# Mutations in a minibinder against the exodeoxyribonuclease 7 small subunit

The target was the exodeoxyribonuclease 7 small subunit from Actinomycetes.

Target sequence: MTNAGTDDANADVREFGYERARDELVNVVKMLEQGGLDLDDSLQLWERGEALAQRCEEHLAGARERVEQALSLTDDEDEDDEYEDEDED

Starting binder sequence: QKKKKKKKKKKKKKKEEKEEIIEELEEWAVVAGLKQALATIILRRIKKRIDKDDDDDDDEDEDLEKLIKKIEKRLKKWRAWLKIIRKILKKLQ

Co-folded model of the target and the binder:
Amino acid sequence: MTNAGTDDANADVREFGYERARDELVNVVKMLEQGGLDLDDSLQLWERGEALAQRCEEHLAGARERVEQALSLTDDEDEDDEYEDEDED
Amino acid sequence: QKKKKKKKKKKKKKKEEKEEIIEELEEWAVVAGLKQALATIILRRIKKRIDKDDDDDDDEDEDLEKLIKKIEKRLKKWRAWLKIIRKILKKLQ
């Protein structure tokens, strides 16, 4: 139905949320793993998978700073729990 | 008792932040793994097409070889990224 011209059939992916993009990416991988597609169909599916993966990464990019925070948390977490227990005798 | 309660509250908040970061990292790892699977499968299919038969179609083979190189470069990058994510997750968990 759609004649995307120079844009591709994967333009719809730009409107996907993370979960939909991830779920469809999983389906693409499954279809490619099953085989039975010729190379042209496989390449079309792979291009869709690439667009879906990029969409997922766009959603996760806001969390990239949190990954850097996670690295900081791992390094800074030692001995921050110091409070005095009852050591009195 | 105030001091202990305040520290317990701080620990709980910090633990919740860690859990949120762990979930985001796990999603990064899922996506990186799926990209790695995509690349691995399509590389196999392209290389099989080139090997299967055709001396006749030099232009197609050349285009496919360029695509192979592009995908292999990406695959190395995603493999490295996935290793990093898994190391961080192991430290946080």

All structures and outcomes were computed, and none was confirmed by experiment.

## The middle of the first helix and its flanks

With K11L, D53L and I88A in the binder, predicted binding held steady, and the starting sequence remained the parent. Leu11 lost the lysine's contact with target Asp81, and loop position 53 engaged the target in neither form. On the second helix, Ile88 had rested against target Leu71, whereas the smaller alanine only grazed Val67 and Ala70.

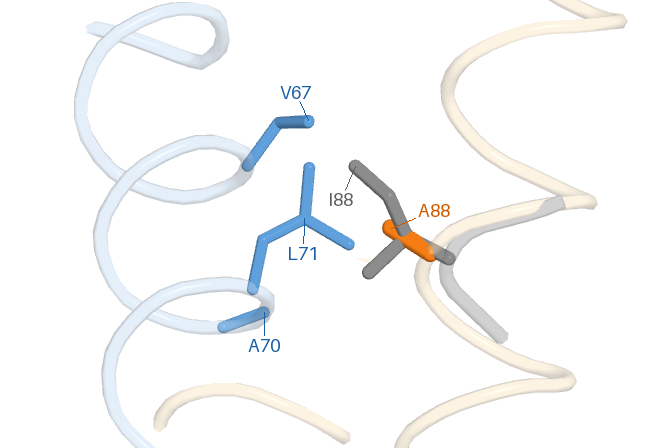
I88A near target Val67, Ala70 and Leu71, with the old side chain in gray, the new one in orange and target residues in blue. In every panel, a dashed line is a polar contact in that particular model; the discussion ignores those that don't recur across predictions.

When E17L, W28M and L38M were made in the first helix, predicted binding went up. Position 17 had no stable partner before or after. Met28 kept the tryptophan's contact with target Leu60 and exchanged Arg64 for Ala63. Met38 retained target Leu25 and Gly49, gave up Val29 and reached Trp46 and Glu50. Flexible methionines may have fitted these largely nonpolar surfaces better, although no mutation was tested alone. This design became the parent.

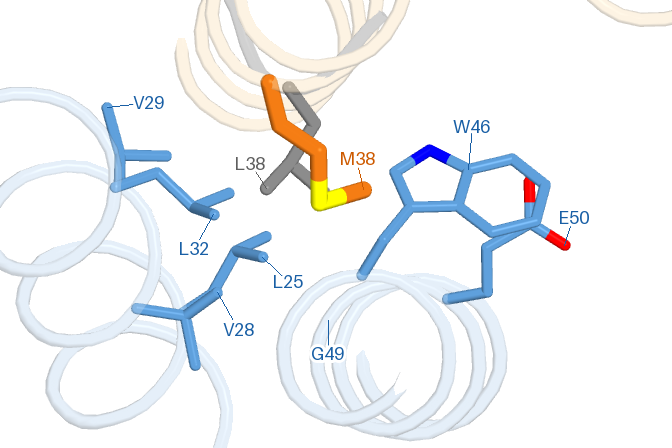
L38M among target Leu25, Val29, Trp46, Gly49 and Glu50.

Once E24I was in the sequence, modelled affinity was higher. Glu24 had formed a salt bridge with target Arg66, while isoleucine lay against Leu60, Ala63 and Arg64. The binder also shifted: its Lys14 paired with target Asp75 and its Leu17 reached Val67 and Ala70, though its residues 21, 28 and 30 lost contacts. Nonpolar packing, with the accompanying shift, apparently outweighed the original ion pair. E24I was carried forward.

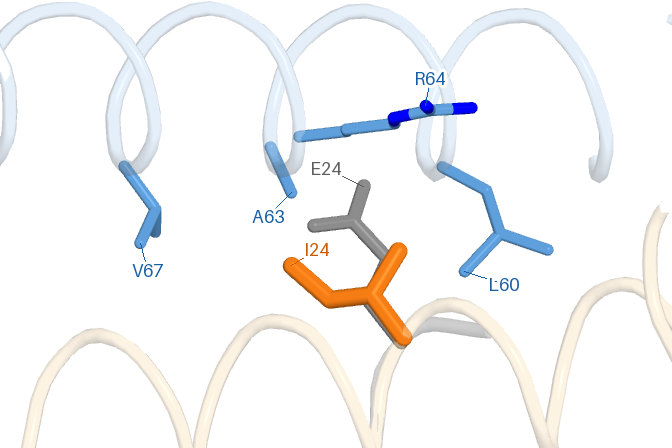
E24I beside target Leu60, Ala63 and Arg64, with the old binder laid onto the new pose.

The computed verdict on K35R was steady binding, and the parent was retained. Both side chains touched target Ala53, but arginine moved the salt bridge from Glu57 to Glu50. Either acidic neighbor seemed an adequate partner for a positive charge here.

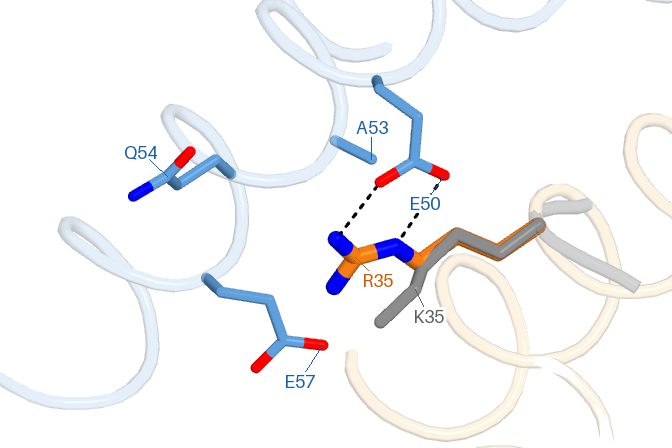
K35R with target Glu50, Ala53 and Glu57.

Making V31R sent predicted binding sharply down, and the mutation was discarded. Val31 had sat against target Ala53 and Cys56. Arginine contacted Cys56 and Leu60 and hydrogen-bonded to Tyr18. Farther along the helix, binder Lys14 lost its salt bridge and Leu17 lost target Val67 and Leu71. A long, charged side chain probably fitted this mostly nonpolar site poorly and disturbed the seating of the helix.

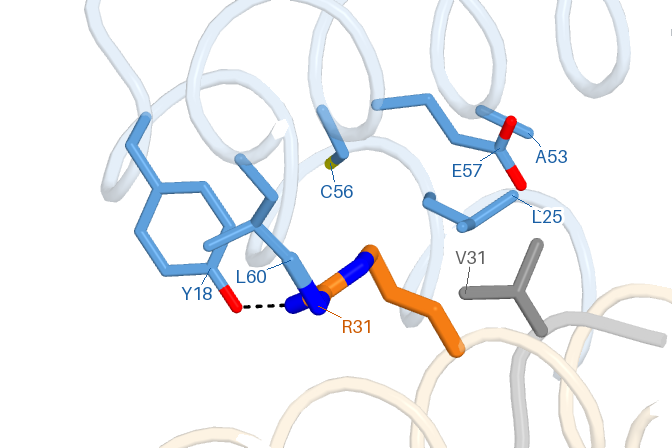
V31R among target Tyr18, Ala53, Cys56 and Leu60.

## The N-terminal stretch and the central contact face

With K8Q and K10N in place, expected affinity was unchanged, and neither was kept. Position 8 stayed out of the interface. Lys10 had only brushed target Thr74, Glu77 and Asp78, whereas asparagine contacted Thr74 and hydrogen-bonded to Asp78. These closer polar contacts brought no evident benefit.

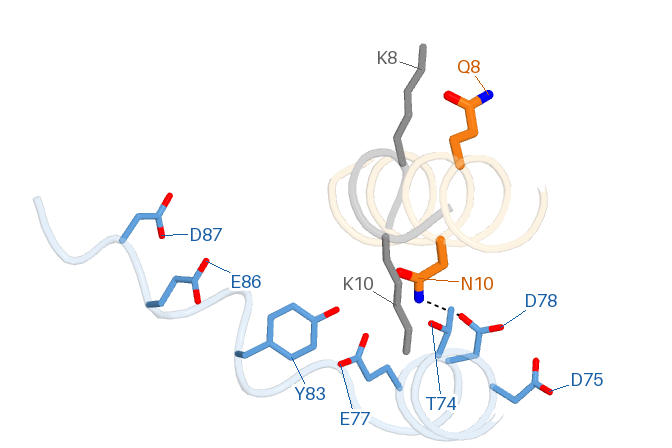
K10N and K8Q with target Thr74, Glu77 and Asp78.

For K8I, L17M and I42L together, the prediction was worse binding, so the parent stood. Position 8 again had no partner. Met17 held target Ala70 and Leu71 but lost Val67, while Leu42 met the same Ser42, Leu43 and Trp46 on the target as isoleucine had. Binder Glu20 also lost Val67, and Met38 lost target Glu50. Looser packing around Val67 or altered branching at position 42 could have been responsible, but the two were not separated.

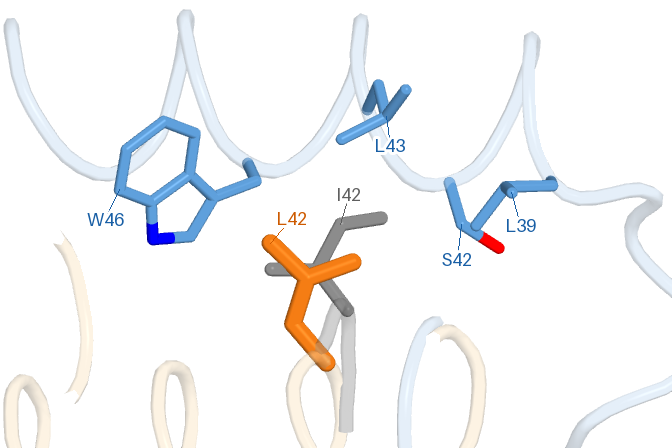
I42L against target Leu39, Ser42, Leu43 and Trp46.

When E27S was made, predicted binding stayed put, and the parent was kept. Serine preserved the contact with target Leu60 but lost the glutamate's hydrogen bond to Tyr18 and salt bridge with Arg22. Those interactions apparently contributed little on balance, perhaps because water competes for such groups.

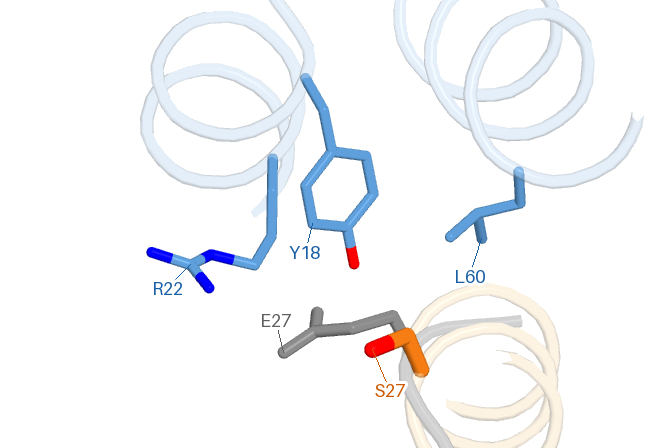
E27S near target Tyr18, Arg22 and Leu60.

Once V31I and R74K were introduced, computed affinity was higher, and both entered the parent. Ile31 kept target Ala53 and Cys56 and, with its extra carbon, reached Leu25. On the second helix, Lys74 preserved the arginine's salt bridge with target Glu50. The contacts suggested fuller nonpolar packing as the reason, although a contribution from R74K could not be excluded.

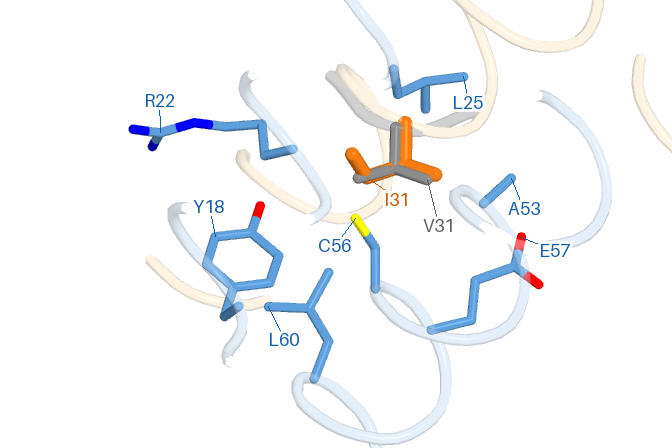
V31I among target Leu25, Ala53 and Cys56.

With K7R, M28D and K35R in the binder, modelled binding was steady, and none was adopted. Arg7 lost a faint contact with target Glu82. Asp28 still touched target Leu60 and added a salt bridge to Arg64, while Arg35 paired with Glu50 as well as Glu57. Binder Trp78 meanwhile lost target Trp46. The added ion pairs yielded no net gain.

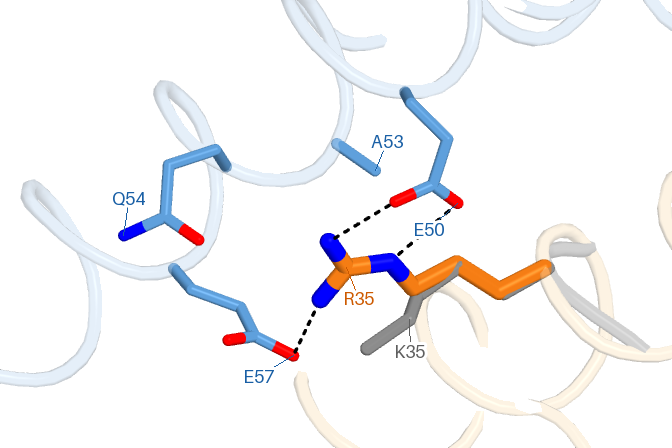
K35R with target Glu50, Ala53, Gln54 and Glu57.

## The second helix and the patch around target Trp46

Making A32T, R49K and K70L left predicted binding where it was, and the parent did not change. Positions 32 and 70 had no lasting target partner in either form. Lys49 lay against target Leu39 as arginine had, plausibly because both offer a long aliphatic stem.

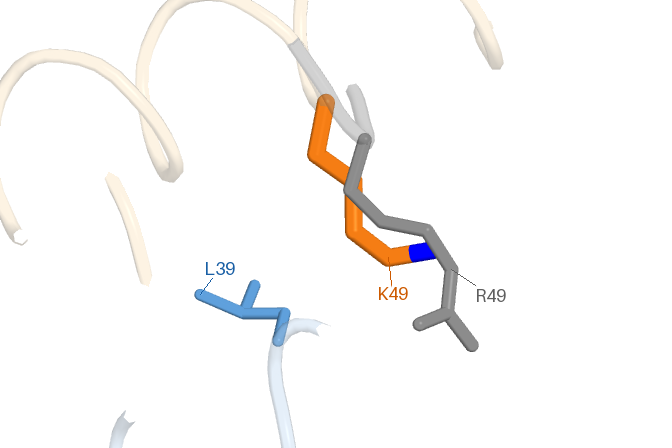
R49K beside target Leu39.

With L67I and W78H in the sequence, expected affinity was lower, and the pair was dropped. Ile67 lost the leucine's contact with target Leu43. Trp78 had leaned on target Trp46, but the smaller, more polar histidine only skimmed Glu50. Binder Ala39 also lost Trp46, suggesting poorer coverage of this hydrophobic patch.

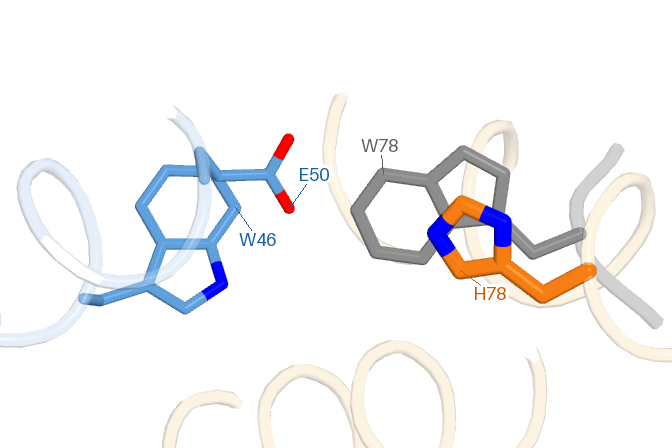
W78H near target Trp46 and Glu50.

The computed verdict on L67I alone was steady binding, and the parent was retained. The contact with target Leu43 again disappeared, this time without evident cost. The preceding decline therefore probably arose from W78H, either by itself or in combination with L67I.

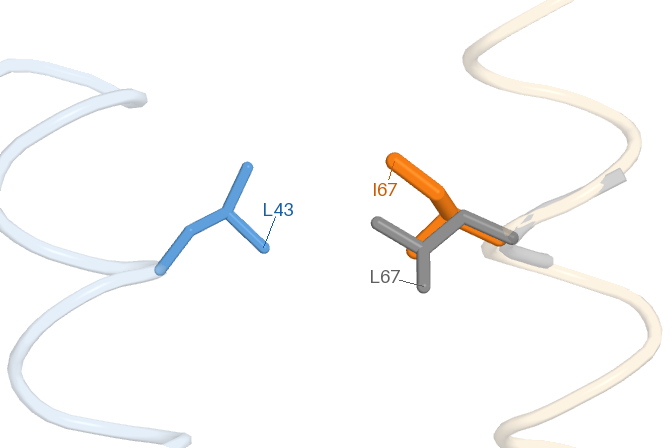
L67I beside target Leu43.

## The length of the first helix and the interface edges

When K10N, I21L and L34M were made, predicted binding stayed level, and none was carried forward. In this parent, Lys10 bonded to the backbone of target Thr74 and paired with Asp78, whereas asparagine hydrogen-bonded to Glu77. Position 21 moved from target Val67 to Glu68. Met34 covered the same target Leu25, Val26 and Val29 as leucine, consistent with a patch that accepts either nonpolar side chain.

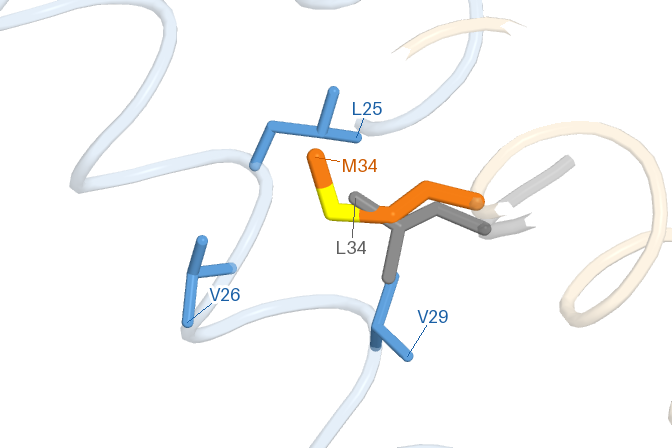
L34M against target Leu25, Val26 and Val29.

Once A37T was present, modelled affinity was unchanged, and alanine was kept. The larger threonine turned a glancing contact with target Val29 into a firmer one, apparently too small an addition to matter.

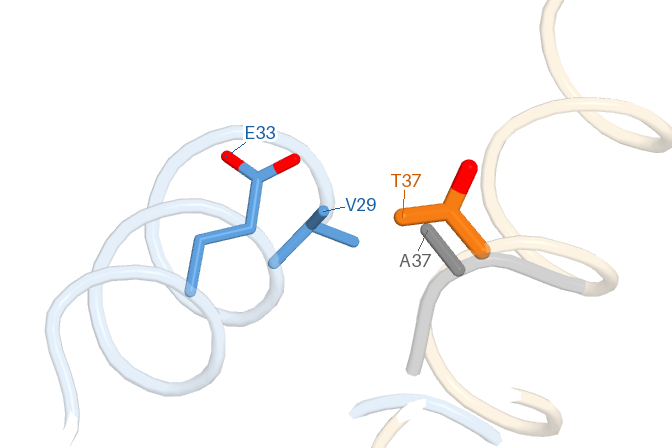
A37T near target Val29 and Glu33.

For K6M and L17A, the prediction was steady binding, so the parent remained. Met6 lost the salt bridge with target Asp81, and binder Lys10 lost its pairing with Asp78. Ala17 kept target Leu71 but no longer reached Val67 or Ala70. The contacts did not explain why these losses were tolerated.

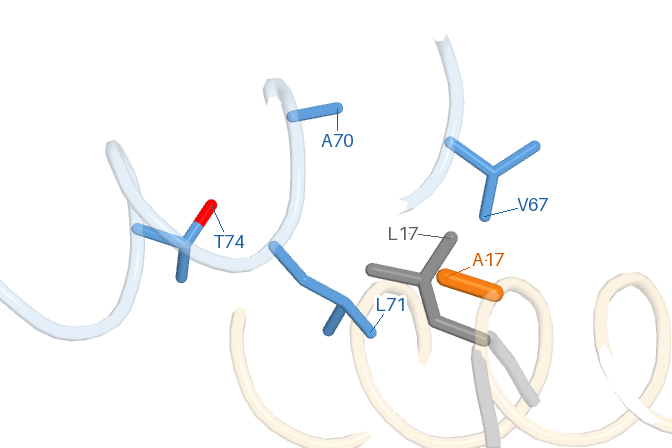
L17A with target Val67, Ala70 and Leu71.

Making K70L alone left predicted binding about the same, and it was not adopted. Neither lysine nor leucine engaged the target from this second-helix position, so the added hydrophobic surface presumably had nothing to cover.

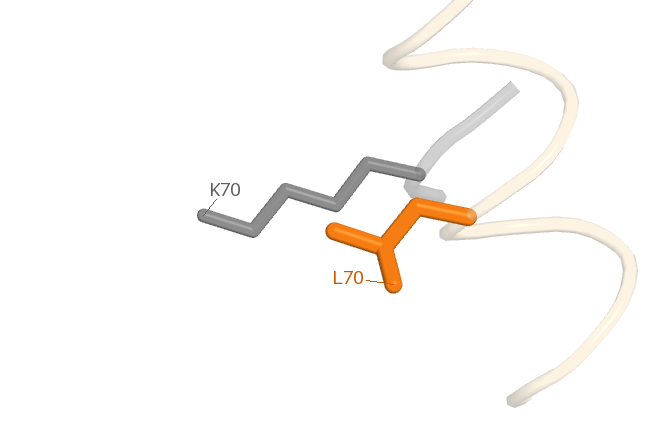
K70L, with no target residue close enough to be drawn.

## The interface as a whole

The best design carried E17L, E24I, W28M, V31I, L38M and R74K. It was predicted to bind far better than the starting binder, and its interface was modelled with confidence.

Final binder sequence: QKKKKKKKKKKKKKKELKEEIIEILEEMAVIAGLKQAMATIILRRIKKRIDKDDDDDDDEDEDLEKLIKKIEKKLKKWRAWLKIIRKILKKLQ

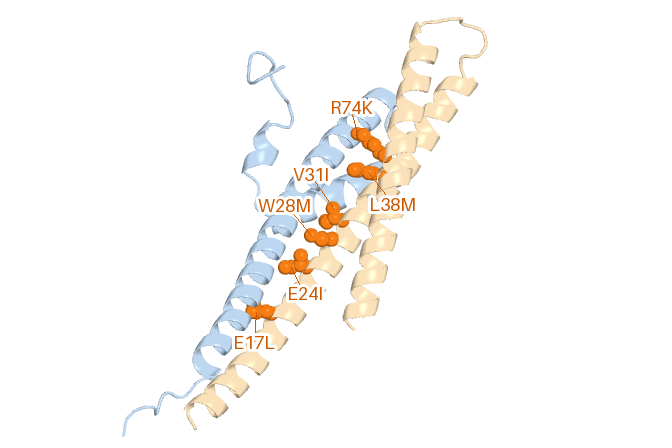
The whole final complex, with the target in pale blue, the binder in pale orange and side chains that differ from the start as orange spheres.

The predictions favored a nonpolar stripe along the binder's first helix. Ile24, facing target Leu60, Ala63 and Arg64, had the clearest support. Ile31 near target Leu25, Ala53 and Cys56, Met28 on Leu60, and Met38 between Leu25 and Trp46 each arrived in a favorable combination. Binder Leu34 and Ile42 extended the stripe, while Ile71 and the large aromatic Trp78 covered target Trp46 from the second helix. Positive side chains at binder positions 14, 35 and 74 complemented target Asp75, Glu57 and Glu50, although adding or removing other salt bridges often changed little.

The predictions argued most strongly against arginine at binder position 31, where a compact hydrophobic residue was preferred. They also disfavored W78H, at least alongside L67I, and the combination of K8I, L17M and I42L.